The target was the Caballeronia protein required for attachment to host cells, possibly one domain of it: MTAITWVLAADSSRARIFETRGLTLDLQQVEDIRNPAVRAADSTDKDRESFARSVAAFLEESRLRHRFDRLRLAVESSFLDVLDEHLSSETRKLVYEKRSNDASSIDTQDARHARR

The starting binder was a nanobody, numbered sequentially along its chain: QVQLQESGGGLVQAGGSLRLSCAASGRTSNIYIMGWFRQAPGKEREFVATIDWGDGTTYYTDSVKGRFTISRDNAKNTVYLQMNSLKPDDTAVYYCAALLLNLDLYDDKVADDYWGQGTQVTVSS

Backbone model:
Amino acid sequence: MTAITWVLAADSSRARIFETRGLTLDLQQVEDIRNPAVRAADSTDKDRESFARSVAAFLEESRLRHRFDRLRLAVESSFLDVLDEHLSSETRKLVYEKRSNDASSIDTQDARHARR
Amino acid sequence: QVQLQESGGGLVQAGGSLRLSCAASGRTSNIYIMGWFRQAPGKEREFVATIDWGDGTTYYTDSVKGRFTISRDNAKNTVYLQMNSLKPDDTAVYYCAALLLNLDLYDDKVADDYWGQGTQVTVSS
């Protein structure tokens, strides 16, 4: 009865997935997927698309295994568009919220403030 | 940085009603959930109700179901707790809480929790 919510936080280099049950304040990381092609500040368009397919494939496999009921995307804007193109229709139906994770929120000034 | 300001607490007779409000200010763009917790003297803080900021899905602890209603106004970044049919056992300090997603993928923490200072609710018999 308690819904399992997954939160995907991602950009073109990394995808982290967090789980909660019943909207508690406690988010548990269940997956951390890194783009194997990242060796520079930016991946190539081909590398970004390949990573998006990998993330989408993981989500579909997880859906088929009933690991989550609802999905929230918190994905960097340029990667969000690419990822959305690769989500299966069934996975897309479980997405209840999309929020862009703009690269500007990671800039050096924000990274220097008291992050925990 | 997010600040939470509760209001609406007070003294009420058993069977009465109160409405708590909590306004969030500061960097509120990534609010994931907001909710209410309470702590009576000598007890651990306990969950009361939460609301998903995206789609409005709500959850309640069993002891308040049917009596308390959580709601939100996303434009005002404010969450409300309507408390009806109050009982002396509801006496506590009520805390607003918010969980914000930290979108820095390279930080160990993915979410930060923020808490208000609390508002006293006292239900007399």

All structures and outcomes here were predicted by computation, and none was measured.

With Y32R+L103I, the binder was predicted to hold the target less firmly than the starting design did, so both swaps were dropped. Binder Tyr32 had rested against target Val7, Leu27 and Arg72. Arginine formed a salt bridge to target Glu97, but gave up the two hydrophobic partners and brought positive charge near target Arg72 and Arg99. That was plausibly costly, although binder Ile103 also made only faint contact and the binder shifted position.

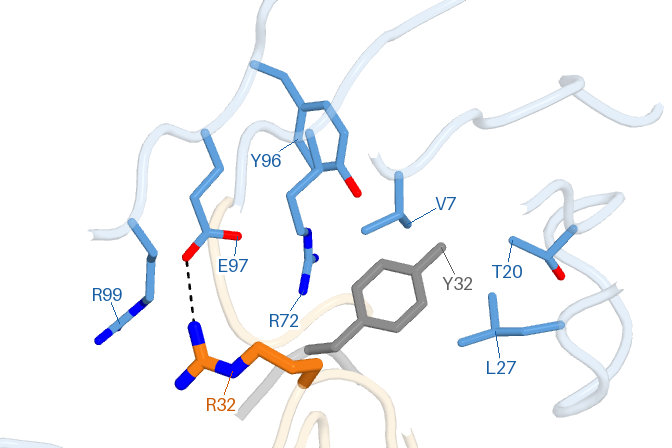
Y32R is shown with the old side chain in gray, the new in orange and target residues, including Val7, Leu27, Arg72 and Glu97, in blue. Throughout, dashed lines are the polar contacts of just the one model drawn; the description keeps to bonds found in a majority of the models.

Taking on L105I brought essentially no change in predicted binding, and leucine stayed. Both binder side chains lay against target Ala9, Ala10 and Asp11. The backbone hydrogen bonds to target Arg14 and Arg16 also survived, which may explain why a differently branched side chain was tolerated.

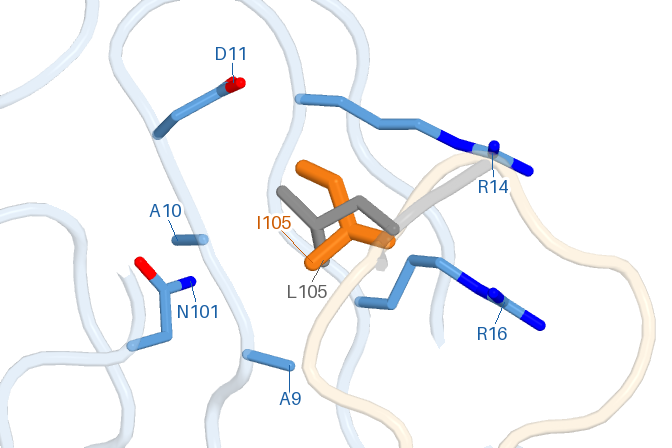
L105I is shown beside target Ala9, Ala10, Asp11, Arg14 and Arg16.

Grafting T57L onto the starting design greatly improved its modelled grip, making this the best design so far. In the binder's CDR2 loop, Thr57 had touched target Leu23 and hydrogen-bonded to target Arg70. Leucine lost that bond and packed against both residues. Arginine has a hydrocarbon stem beneath its charged tip, so this patch probably rewarded a larger nonpolar side chain.

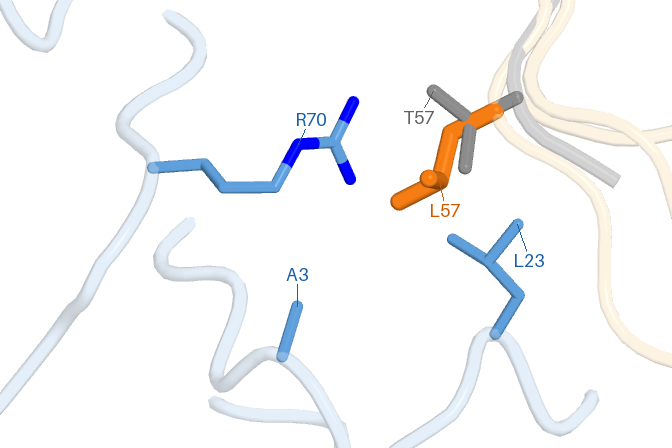
T57L is shown with target Ala3, Leu23 and Arg70.

The D52Y+L103T variant's predicted affinity stayed about level with the best design so far, and neither swap was kept. Binder Asp52 had made a salt bridge to target Arg70 and a hydrogen bond to Tyr96. In a shifted pose, tyrosine bonded instead to target Thr5 and the Gly22 backbone, while binder Thr103 bonded to target Asn101. The new contacts may have offset the lost ones.

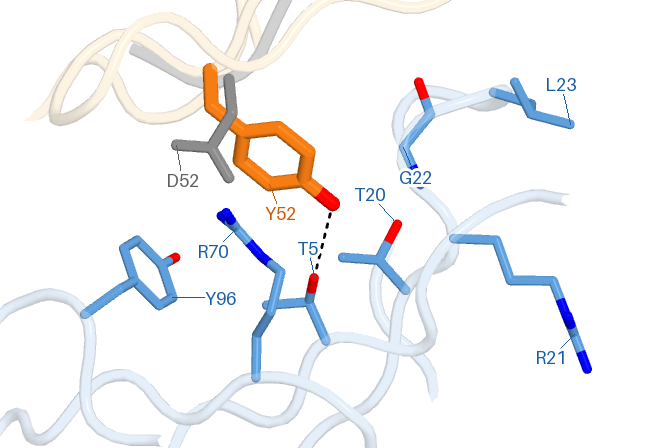
D52Y is shown among target Thr5, Thr20, Gly22, Arg70 and Tyr96.

With L105V+V110P, the binder was predicted to hold the target about as firmly, and the pair was set aside. In the binder's CDR3 loop, the shorter Val105 no longer reached target Asp11 but kept its backbone bonds to target Arg14 and Arg16. Binder Pro110 covered target Phe18 and Leu27, as valine had.

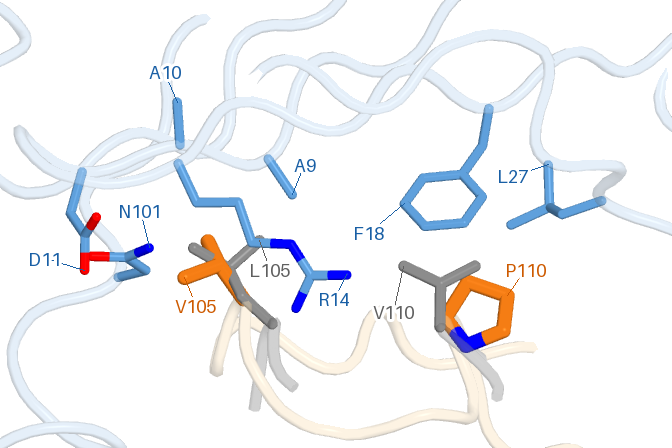
L105V+V110P is shown with target Ala9, Ala10, Asp11, Phe18 and Leu27.

Taking on L57E brought a large loss of predicted binding, so leucine remained. A negative charge beside target Arg70 might seem attractive, yet glutamate lay against target Leu23 and Arg70 without forming a salt bridge. The contacts alone did not explain the loss, but partly burying an unpaired charge was a likely cost, consistent with leucine also outperforming polar threonine.

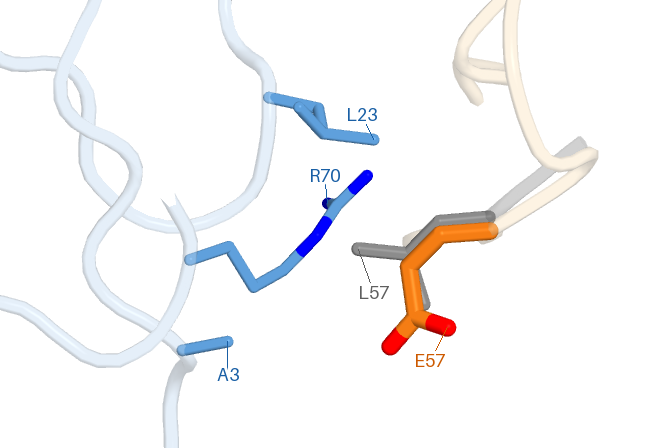
L57E is shown next to target Ala3, Leu23 and Arg70.

Grafting L101M+Y106R onto the best design so far loosened its modelled grip, and both were discarded. At binder position 101, methionine exchanged target Arg72 for Val7 and Leu27. Binder Tyr106 had leaned on target Arg14, whereas arginine found no lasting partner, perhaps because like charges repel. The pose moved too, and neither swap could be blamed alone.

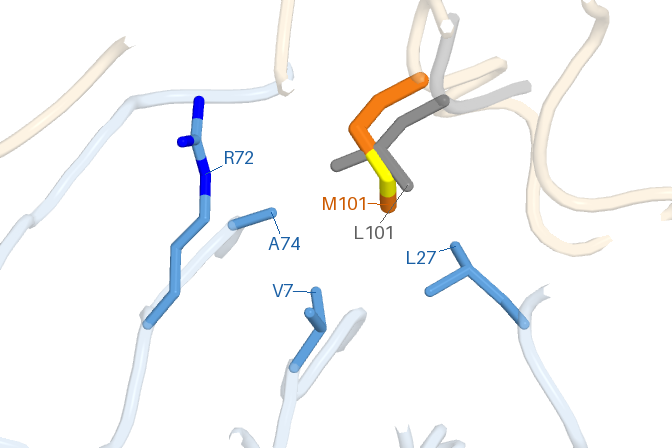
L101M is shown with target Val7, Leu27, Arg72 and Ala74.

The Y32F+G54S variant's predicted affinity increased, and both swaps joined T57L. Without the hydroxyl, binder Phe32 kept target Val7, Leu27 and Arg72 and added Thr20. Binder Ser54 hydrogen-bonded to target Glu97, which glycine had only grazed. Either change could have helped, as could the binder's resettling around target Gly22 and Leu23.

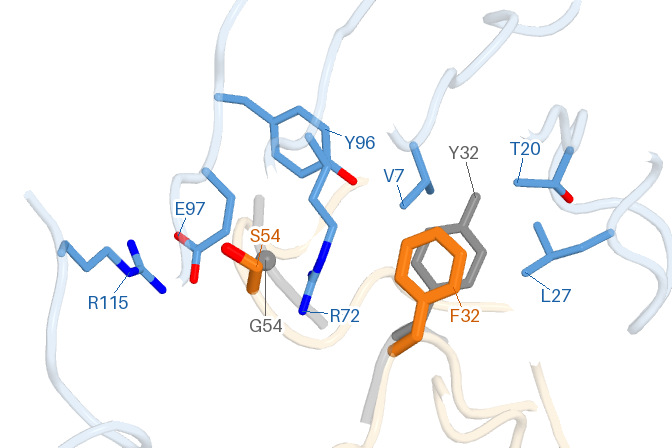
Y32F+G54S is shown among target Val7, Thr20, Leu27, Arg72 and Glu97.

With S54G+L57T, the binder was predicted to hold the target less firmly, so Ser54 and Leu57 stayed. Glycine lost the hydrogen bond to target Glu97, while threonine regained its bond to target Arg70. The result agreed with the earlier preference for leucine but left serine's own contribution unresolved.

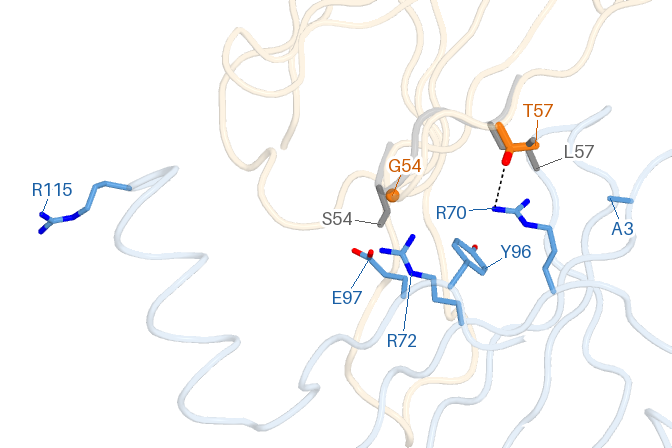
S54G+L57T is shown with target Arg70, Arg72, Tyr96 and Glu97.

Taking on D55N+L103M produced no real change in predicted binding, and the step was not retained. Neutral binder Asn55 lost the salt bridge to target Arg70 but still touched Tyr96. Binder Met103 reached target Ala9 and Ala74 while leaving Ile106. Either that bridge was dispensable while binder Asp52 supplied another, or new contacts compensated.

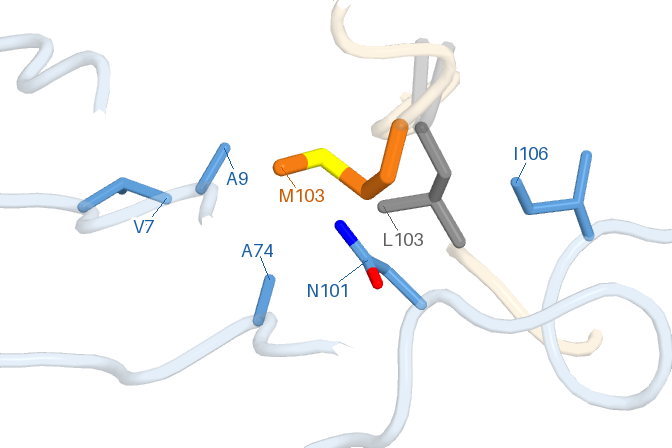
L103M is shown beside target Ala9, Ala74, Asn101 and Ile106.

Grafting D55F+Y59L onto the best design so far sharply loosened its modelled grip, and the pair was rejected. Binder Tyr59 had spread across target Thr2, Arg21, Gly22 and Leu23, whereas leucine scarcely reached Leu23. Binder Phe55 could not pair with the charge of target Arg70, and binder Asp52 lost its bridge as well in the altered pose. Losing both bridges may have mattered, though the swaps were not tested separately.

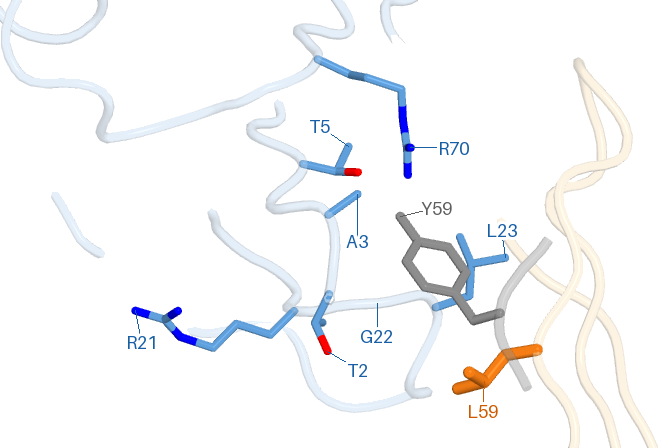
Y59L is shown with target Thr2, Arg21, Gly22, Leu23 and Arg70.

The S29Y+D104N variant's predicted affinity rose, and both swaps were carried forward. Their own contacts did not explain why: binder Tyr29 kept the backbone bond to target Arg99, and binder position 104 had no stable partner before or after. Elsewhere, binder Ile33 regained target Leu23 and Leu25 as some neighbouring contacts were lost, so the effect may have been indirect.

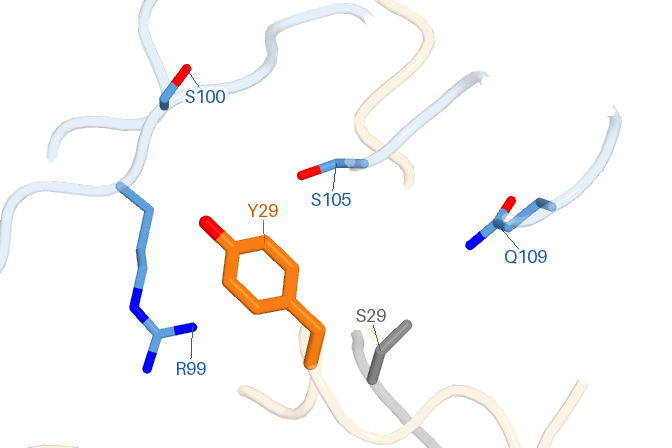
S29Y is shown near target Arg99, Ser100, Ser105 and Gln109.

With Y29W+Y59A, the binder was predicted to hold the target about as firmly, and both tyrosines stayed. Binder Trp29 preserved the backbone bond to target Arg99. Binder Ala59 lost target Thr2 and Ala3 but still touched Gly22 and Leu23, suggesting that the ring's longer reach was not essential.

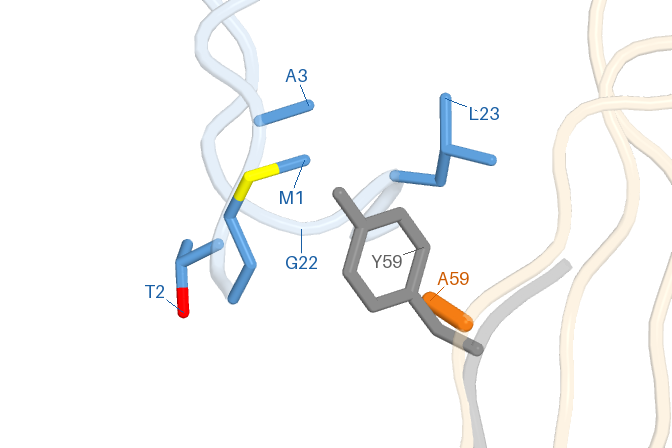
Y59A is shown with target Thr2, Ala3, Gly22 and Leu23.

Taking on F32H+Y59A caused a large loss of predicted binding, and neither was kept. Binder Phe32 had nestled among target Thr5, Val7, Thr20, Leu27 and Arg72, whereas the more polar histidine made only a hydrogen bond to Arg72. Binder Ala59 retained just target Leu23. Because Y59A had been tolerated alongside Y29W, lost packing at position 32 was the likelier cause.

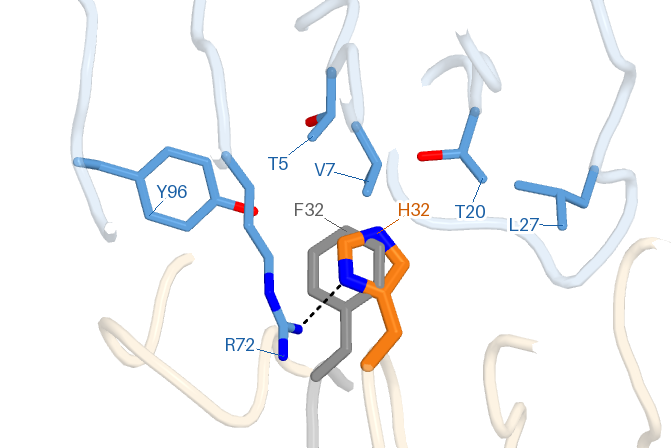
F32H is shown among target Thr5, Val7, Thr20, Leu27 and Arg72.

Grafting Y59S+L103G onto the best design so far left its modelled grip about unchanged, and the swaps were not adopted. Binder Ser59 gave up most of tyrosine's contacts but hydrogen-bonded to the backbone of target Gly22, while binder Gly103 hardly met target Asn101. Neither position appeared to need a large side chain.

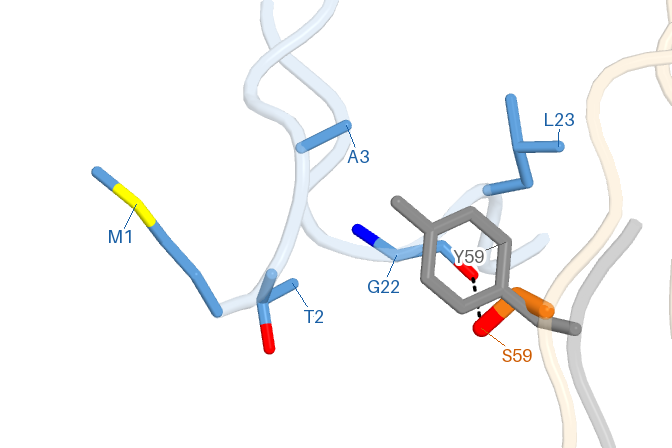
Y59S is shown beside target Thr2, Ala3, Gly22 and Leu23.

The best design overall carried S29Y+Y32F+G54S+T57L+D104N, had a confidently modelled interface and was predicted to bind far better than the start: QVQLQESGGGLVQAGGSLRLSCAASGRTYNIFIMGWFRQAPGKEREFVATIDWSDGLTYYTDSVKGRFTISRDNAKNTVYLQMNSLKPDDTAVYYCAALLLNLNLYDDKVADDYWGQGTQVTVSS

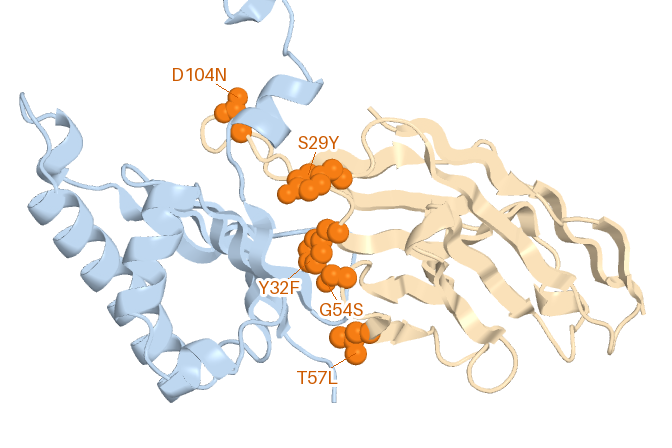
The final complex is shown with the target in pale blue, the binder in pale orange and the side chains changed from the start as orange spheres.

Overall, the predictions favored nonpolar packing at two binder positions. The clearest case was Leu57 against target Leu23 and Arg70, where threonine and glutamate were far poorer. The other, supported only by paired swaps, was Phe32 against target Val7, Thr20 and Leu27, where designs with arginine or histidine suffered despite new polar bonds.

Around these, the favored design had binder Asp52 and Asp55 paired with target Arg70, a small polar Ser54 beside target Glu97, and CDR3 backbone bonds to target Arg14 and Arg16. Binder Tyr29 and Asn104 helped as a pair, for unclear reasons. Binder position 105 accepted several branched hydrophobic side chains, and positions 59 and 103 tolerated small ones. The predictions argued against polar replacements at binder positions 32 and 57 and, less certainly, against losing both salt bridges to target Arg70 or disturbing binder Leu101 and Tyr106 together.